# Fitting a minibinder to the sheet of Smon_1499

The surface this binder covers on UPF0237 protein Smon_1499 is mostly β-sheet, with hydrophobic side chains set among polar ones and bordered by loops and a helical stretch. The binder is an 88-residue miniprotein that meets it chiefly through its strands and second helix.

Target sequence: MKRTIITVVGLDKIGIIAKICNSLAEVDINILDISQSILEGYFNMIMIVDVTKSSIEHIKLQERLDLIGKELDIQIKAQKEEIFQSMHRV

Starting binder: GSLFIRAEMGEEELDEFIEIVKKAIEKVKEELEKEPNFKVEVQANIYKLDGKRYYFLGIEPANIISLELAIKILENKLKKLEEIKKNQ

Predicted complex (target, then binder):
């Protein structure tokens, strides 16, 4: 199983979760876990997704998410799970 | 001003991550004194993957939130991280 971590931040507005989830579904990425919170109108979300069956490569996934981020004026970052595992050397 | 902070760490590096968050709060407070109207985005996440915790911090310039709100977000996360440490 290949996993990717998606983080989302910005001012809260209607449709953030829906647009991201729809974009992931269009490229065969399954959502494994979602955690989100709002502090004083600041939206903060982390998603764990399964990219094993993804129809696109990581760089194209990030490009798709960047376009959604620009549309909604939010920041969306995707990082592969193996990058987090190697970060122990920091 | 310019304010860029990024750290990505695993469960075994909790103490190191706590120190990074403390330093980030200090840097945001310094920027608040220099440029009170400067704005940022903040990502501060604690999540679990396969029963292990992971920590992520990202701060960068963006016309999104005030430095005062950024400090509140970081202090809230620091409190949660310190509670995790006490329960180890």
């Amino acid at each position: 199983m290949k996993r990717t971590i998606i983080t989302v931040v910005g001012l809260d507005k209607i449709g953030i979760i829906a647009k991201i989830c729809n974009s992931l579904a269009e490229v065969d990425i399954n959502i494994l876990d979602i955690s989100q919170s709002i502090l004083e109108g600041y939206f903060n979300m982390i998603m764990i997704v399964d990219v094993t069956k993804s129809s696109i490569e990581h760089i194209k996934l990030q490009e798709r998410l960047d376009l959604i981020g620009k549309e909604l004026d939010i920041q969306i970052k995707a990082q592969k799970e193996e990058i987090f595992q190697s970060m122990h050397r920091v | 001003g310019s304010l860029f902070i990024r750290a990505e760490m695993g469960e075994e590096e909790l103490d190191e991550f706590i120190e990074i968050v403390k330093k980030a709060i200090e840097k945001v407070k310094e920027e608040l004194e220099k440029e009170p109207n400067f704005k940022v985005e903040v990502q501060a996440n604690i999540y679990k993957l396969d029963g292990k915790r992971y920590y992520f911090l990202g701060i960068e310039p963006a016309n999104i939130i005030s430095l005062e709100l950024a400090i509140k977000i970081l202090e809230n996360k620091l409190k949660k991280l310190e509670e995790i440490k006490k329960n180890q």

All structures and outcomes here come from computational prediction, and none has been confirmed by experiment. Each variant mutates the incumbent, the best binder so far, and its mutations carry forward only if it takes that place.

## Glu12 to Ile and Lys77 to Asn

Is this variant worth synthesizing for tighter binding? No, it is predicted to bind worse. The binder's loop residue Glu12 has no stable target contact, and its Lys77, in helix 2, only grazes target Asn44. The variant cannot be placed reliably, and such slight contacts do not explain why.

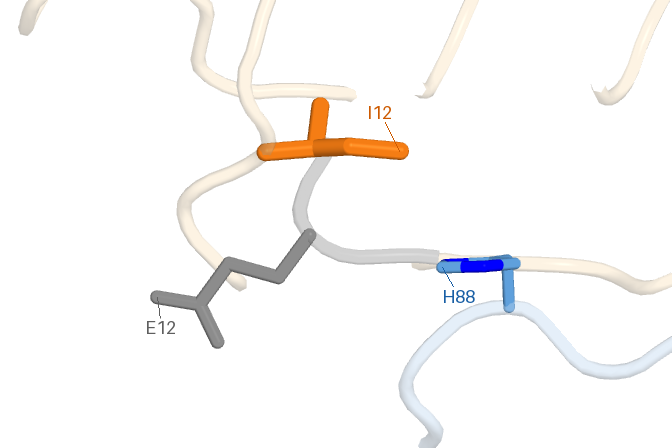
Glu12 to Ile near target His88, with the old side chain gray, the new one orange and the target blue. Each close-up shows one of several predicted models, with close polar atoms joined by dashes; the text follows the consensus of the predictions, so the two can differ.

## Met9 to Phe and Glu16 to Val

Where does this pair stand relative to the incumbent? Behind it in predicted binding. Neither Met9 in binder strand 1 nor Glu16 in helix 1 steadily touches the target, yet the modelled complex becomes uncertain. The cause may lie within the binder's own fold.

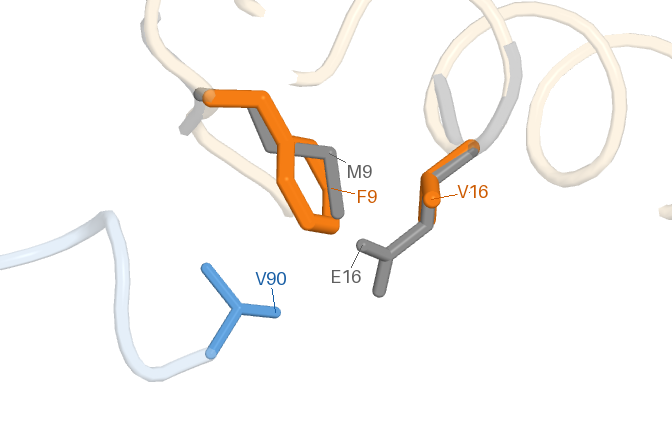
Met9 to Phe and Glu16 to Val, overlaid on the earlier pose, with target Val90.

## Arg6 to Tyr and Glu13 to Asp

Are these mutations positive, negative or null for affinity? Null, by prediction. In binder strand 1, Tyr6 replaces a positive charge near target Lys77 and rests against target Met87. Shortening binder residue 13 removes a faint contact with target Arg89. The exchange brings no evident gain, so the incumbent stays.

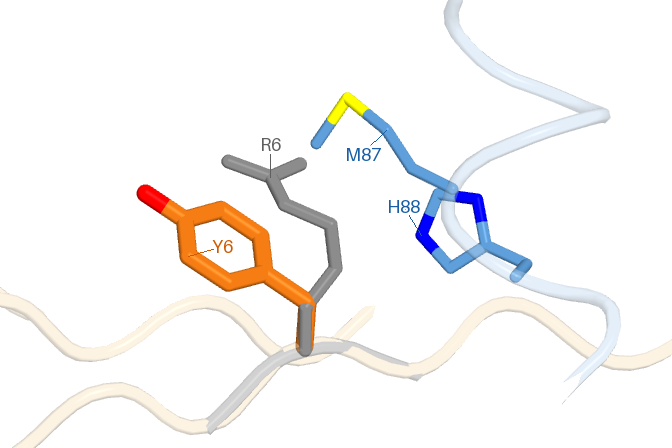
Arg6 to Tyr beside target Met87 and His88, with the old binder overlaid on the new pose.

## Leu49 to Trp and Ile65 to Leu

Does this pair push affinity up or down? Far down, the prediction says. Binder Leu49, in strand 2, nestles against target Arg3, Ile48 and Glu81, while the binder's loop residue Ile65 leans on target Tyr42. The variant has no dependable placement. Tryptophan may be too bulky, though the change in branching at 65 could also contribute.

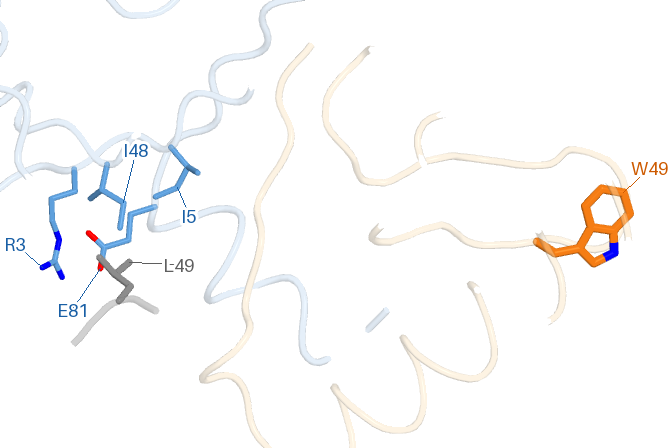
Leu49 to Trp, overlaid on the earlier pose, among target Arg3, Ile5, Ile48 and Glu81.

## Glu13 to Asp

Does this mutation alone make a poorer binder? No, an equivalent one is predicted, and it is not kept. The binder's loop again loses its glancing contact with target Arg89, which suggests that contact is worth little.

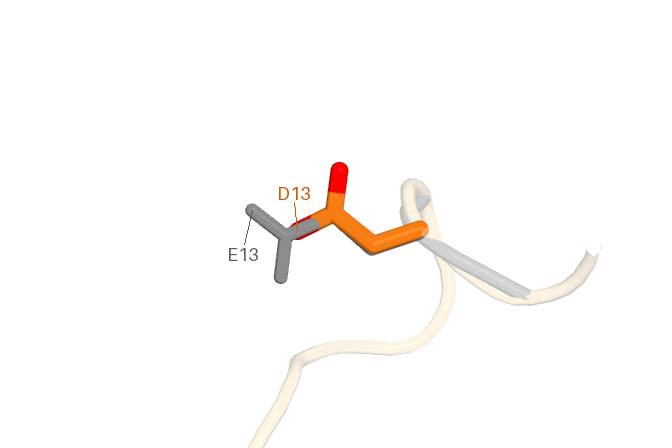
Glu13 to Asp, with the old binder overlaid on the new pose and no target residue near enough to draw.

## Glu8 to Ser and Ile64 to Leu

Should these mutations be avoided? No, they boost predicted binding, and both enter the incumbent. In binder strand 1, Glu8 hydrogen-bonds to target Gln79 and lies against Phe84, whereas the smaller Ser8 only skims that region. In the binder's loop, Leu64 retains contact with target Tyr42 and also reaches Gly10. Leucine may fit better over the backbone that glycine leaves exposed, but either mutation could supply the gain.

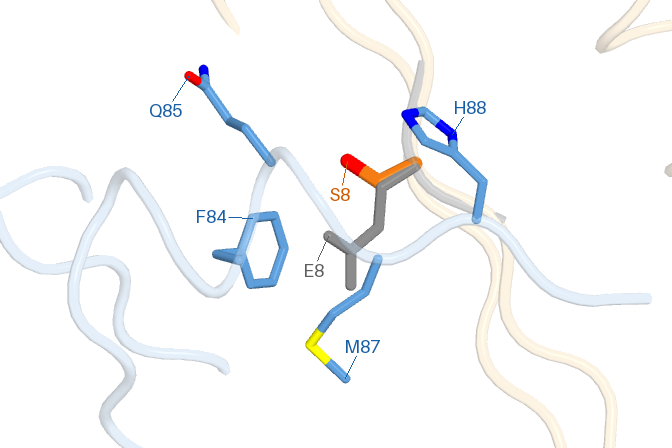
Glu8 to Ser near target Phe84, Gln85, Met87 and His88, with the old binder overlaid on the new pose.

## Met9 to His and Leu49 to Asn

Is this variant worth making for a tighter grip? No, it is expected to bind far worse, and no trustworthy complex emerges. Binder Met9 only brushes target His88, but binder Leu49 covers target Ile48, a poor partner for polar asparagine. Together with the tryptophan variant, this suggests that 49 wants a medium-sized hydrophobic residue, although neither variant isolates it.

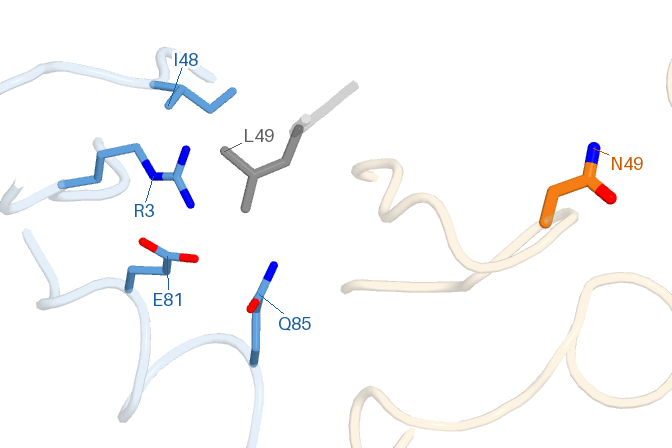
Leu49 to Asn, overlaid on the earlier pose, with target Arg3, Ile48, Glu81 and Gln85.

## Ala44 to Gln and Tyr47 to Ile

Where do these mutations leave the binder? Behind the incumbent, as computed. Both lie in binder strand 2. Gln44 preserves the backbone hydrogen bond to target Asn44. Binder Ile47 still meets target Ile46 and Ile48 but loses tyrosine's contact with Phe84. The missing aromatic ring is a plausible cause, though the larger glutamine may share the cost.

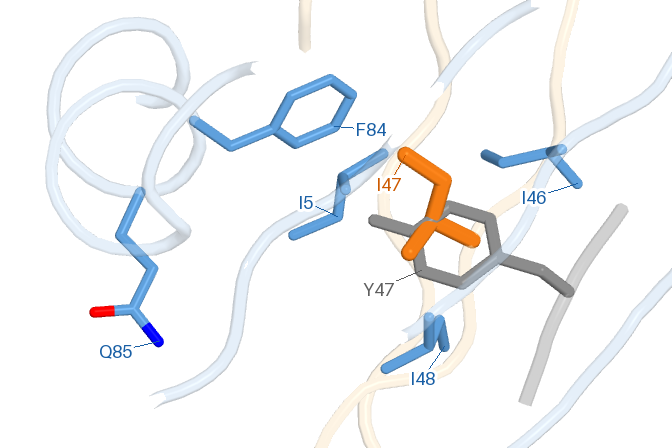
Tyr47 to Ile with target Ile5, Ile46, Ile48, Phe84 and Gln85.

## Asn45 to His and Tyr54 to Phe

How does this pair rate for affinity: positive, negative or null? Most likely null in the model, so neither is retained. His45, in binder strand 2, keeps contact with target Ile46, adds Met45 and hydrogen-bonds to Asn44. Meanwhile binder Gln43 trades its bonds to target Asn44 and Met45 for one to Thr7, perhaps cancelling the benefit. Either ring at binder position 54, in strand 3, merely grazes target Gln85.

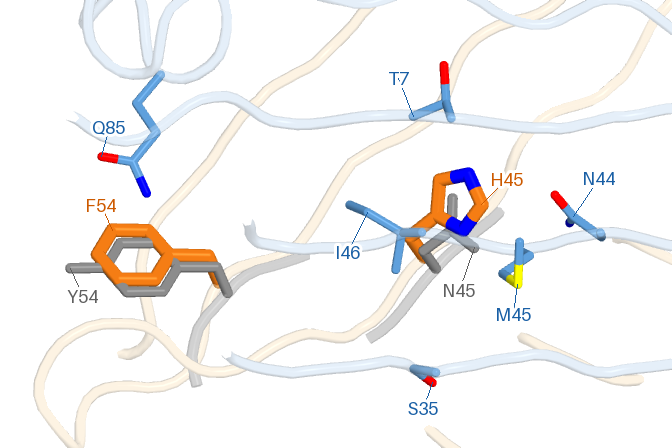
Asn45 to His and Tyr54 to Phe with target Thr7, Asn44, Met45, Ile46 and Gln85.

## Ala7 to Arg and Leu69 to Glu

Which way do these mutations move affinity? Sharply down in the prediction, with no reliable bound arrangement. Binder Leu69, in helix 2, lies against target Glu40, so glutamate may sacrifice useful nonpolar packing. Binder Ala7 scarcely reaches target Met87, and a long arginine there might disturb strand 1. The two effects cannot be separated.

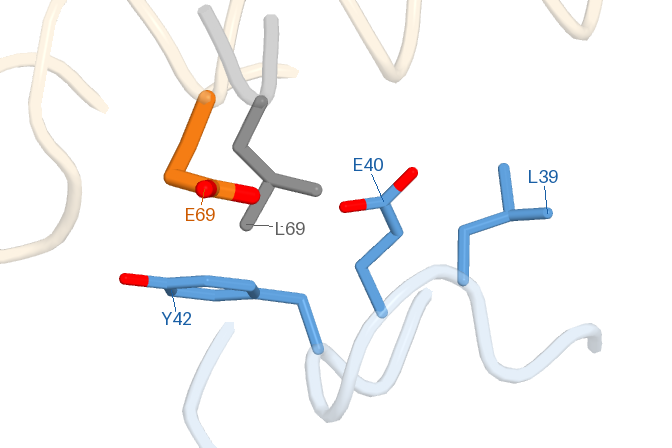
Leu69 to Glu beside target Leu39, Glu40 and Tyr42.

## Glu41 to Trp

Is this variant a poorer binder than the incumbent? Yes, it is predicted to be poorer. Glu41, in binder strand 2, touches target Val9 and forms a salt bridge with target Lys77. Tryptophan spreads over target Val9, Gln75 and Lys77 but cannot pair charges, and binder Ala44 loses its backbone bond to target Asn44. Broader coverage apparently fails to repay those losses.

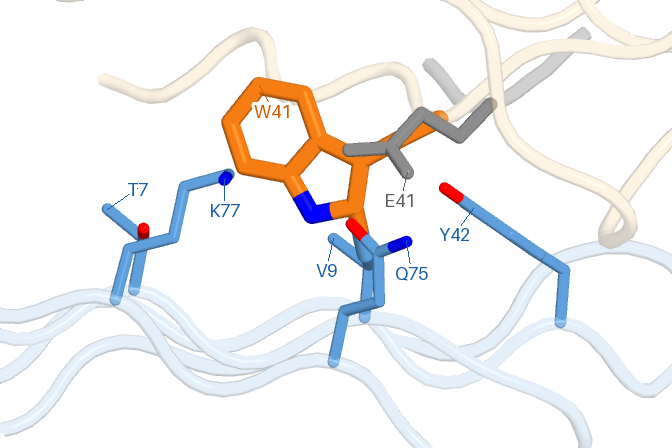
Glu41 to Trp with target Thr7, Val9, Tyr42, Gln75 and Lys77.

## Phe56 to Gly and Leu69 to Lys

Is this a pair to avoid? Yes, predicted binding drops steeply, and the binder's position becomes uncertain. Glycine removes the ring that binder strand 3 sets against target Phe84 and may loosen the sheet. Binder Lys69 could in principle attract target Glu40, yet variants with either charge at 69 fare badly. Losing leucine may be the common problem, but each carries another potentially disruptive mutation.

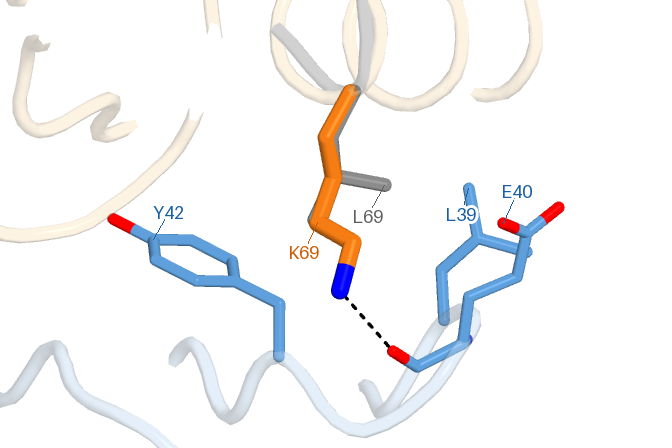
Leu69 to Lys beside target Leu39, Glu40 and Tyr42.

## Asn76 to Ser and Lys77 to Phe

Would this variant be worth synthesizing for tighter binding? Yes, it is predicted to bind better and becomes the incumbent. In binder helix 2, Asn76 and Lys77 only skim target Leu39 and Ser37, respectively. Their replacements both settle against target Leu39, and binder Phe56 gains contact with target Ile46. Covering these hydrophobic side chains probably outweighs the hydrogen bonds lost along binder strand 2, with credit belonging to the pair.

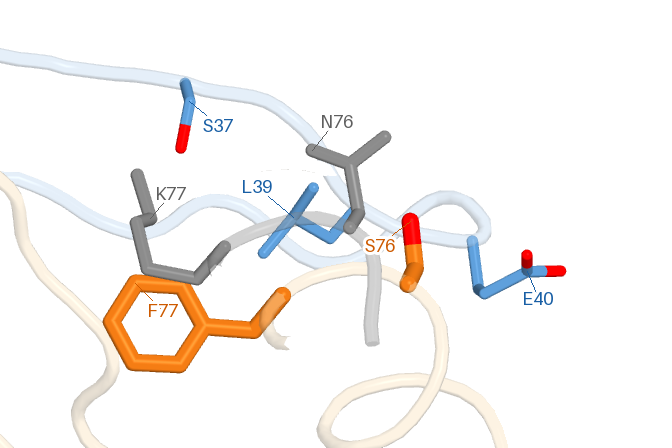
Asn76 to Ser and Lys77 to Phe with target Ser37, Leu39 and Glu40.

## Tyr47 to Thr

Where does this mutation stand against the incumbent? Behind it in modelled binding. Binder Thr47 keeps contact with target Ile46 and gains hydrogen bonds to Asp33 and Ser35 but, like isoleucine, misses Phe84. This single mutation strengthens the inference that an aromatic ring reaching target Phe84 is worth more than the new polar contacts.

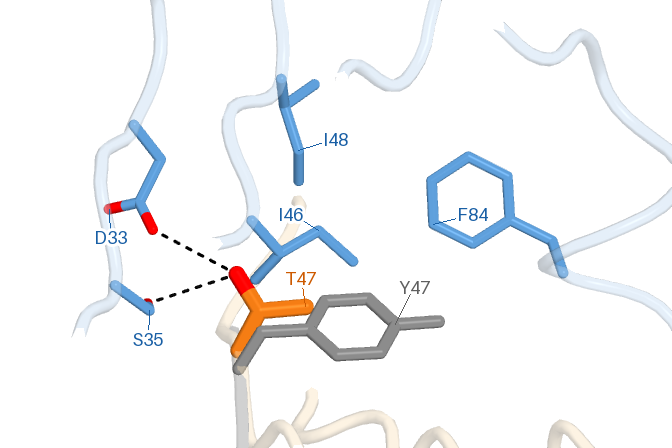
Tyr47 to Thr with target Asp33, Ser35, Ile46, Ile48 and Phe84.

## Lys48 to Met

Is this change positive, negative or null for affinity? Null is the prediction, and lysine stays. At this site in binder strand 2, either side chain makes only marginal contact with target Asp33, Ser35 and Ile48, so the charge seems to matter little.

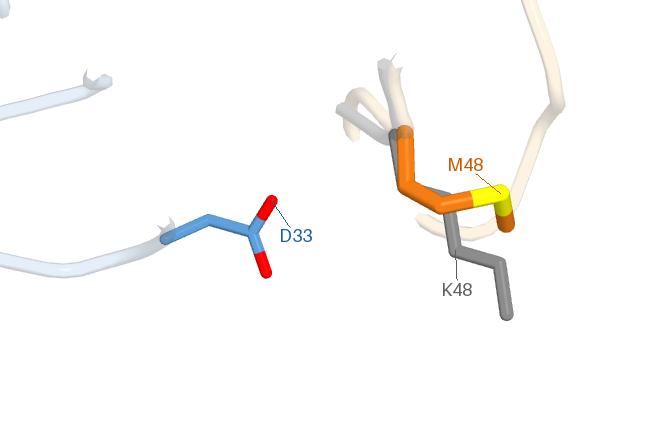
Lys48 to Met near target Asp33.

## Glu41 to Asp and Glu60 to Phe

Do these mutations raise or lower affinity? They lower predicted affinity greatly. Binder Glu41 and Glu60, in strands 2 and 3, both form salt bridges with target Lys77. The shorter Asp41 leaves target Val9, Gln75 and Lys77 to hydrogen-bond with Tyr42, while binder Phe60 finds no lasting partner. Stripping the target's lysine of its acidic partners probably contributes.

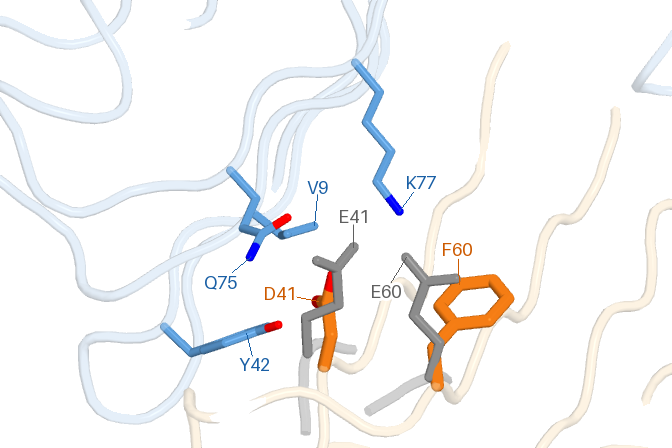
Glu41 to Asp and Glu60 to Phe with target Val9, Tyr42, Gln75 and Lys77.

## Glu60 to Lys and Leu64 to Arg

Does this pair give a poorer binder? Yes, computed binding is weaker. Binder Arg64 gains a salt bridge and backbone hydrogen bond with target Asp73 but gives up leucine's fit against Val9 and Gly10. Target Lys77 loses its bridges to binder positions 60 and 41, and binder Val42 loses its backbone bond to target Tyr42. The new charge pair seems insufficient compensation.

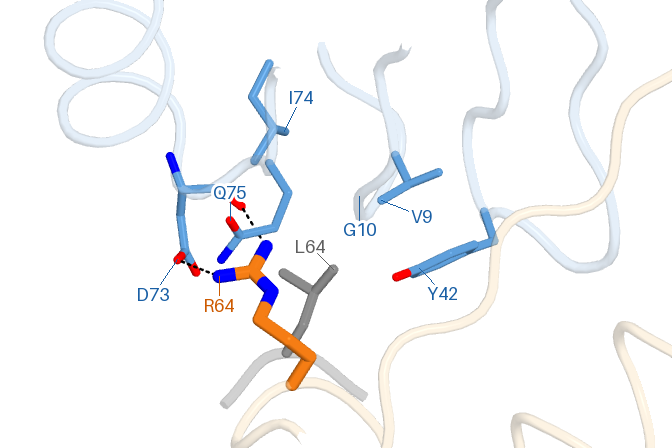
Leu64 to Arg with target Val9, Gly10, Tyr42, Asp73 and Gln75.

## Gly58 to Arg

Should this mutation be avoided? No, it improves predicted binding and is kept. Gly58, in binder strand 3, has no steady target contact, whereas arginine reaches across to hydrogen-bond with target Thr7. Nearby, binder Gln43 bonds to the backbone of target Met45, and binder Asn45 exchanges its hydrogen bond to target Asn44 for packing. A long hydrogen-bond donor appears to suit this polar spot on the sheet.

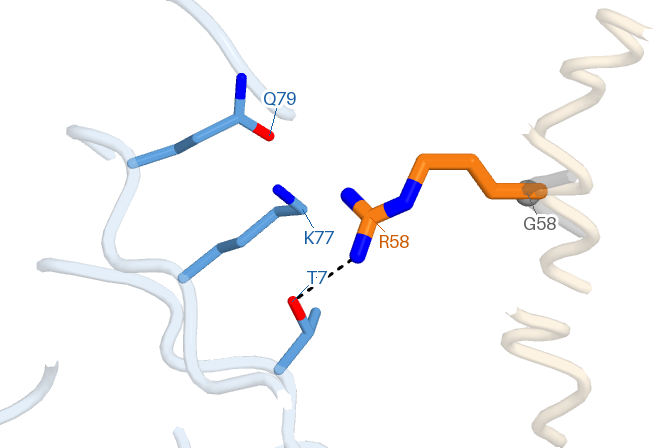
Gly58 to Arg with target Thr7, Lys77 and Gln79.

## What the target wants

The best design carries Glu8 to Ser, Gly58 to Arg, Ile64 to Leu, Asn76 to Ser and Lys77 to Phe. It is predicted to bind far better than the start, with a confidently modelled interface.

Final binder: GSLFIRASMGEEELDEFIEIVKKAIEKVKEELEKEPNFKVEVQANIYKLDGKRYYFLRIEPANLISLELAIKILESFLKKLEEIKKNQ

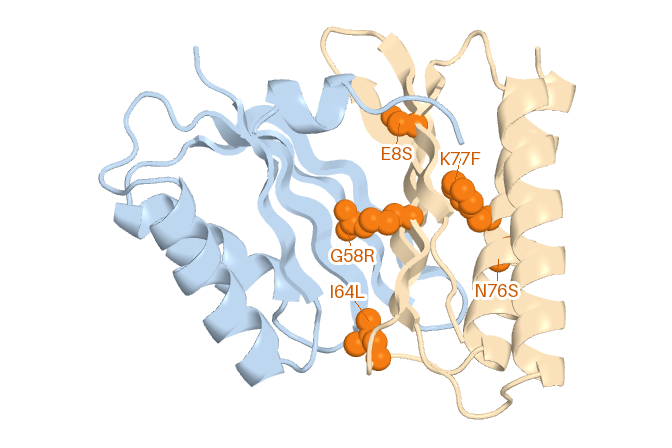
The final complex, with the target pale blue, the binder pale orange and side chains that differ from the start as orange spheres.

The predictions favor an interface built on binder strand 2, where Val42 and Ala44 make backbone hydrogen bonds to target Tyr42 and Asn44. Hydrophobic contacts surround it: binder Tyr47 and Phe56 against target Ile46 and Phe84, binder Leu49 against target Ile48, and binder Leu64 and Ile65 around target Tyr42. Helix 2 does best when it covers target Leu39, here with binder Ile73 and Phe77.

Among polar residues, the predictions favor arginine at binder position 58 to reach target Thr7, and glutamates at 41 and 60. Their salt bridges to target Lys77 are not evident in the final complex, so that explanation remains tentative.

The predictions argue most directly against removing the ring at binder position 47 or putting tryptophan at 41. On the weaker evidence of paired mutations, they also discourage a very bulky or polar residue at 49, glycine at 56, and charges at 64 or 69. They favor new contacts that leave the backbone bonds and hydrophobic cover intact.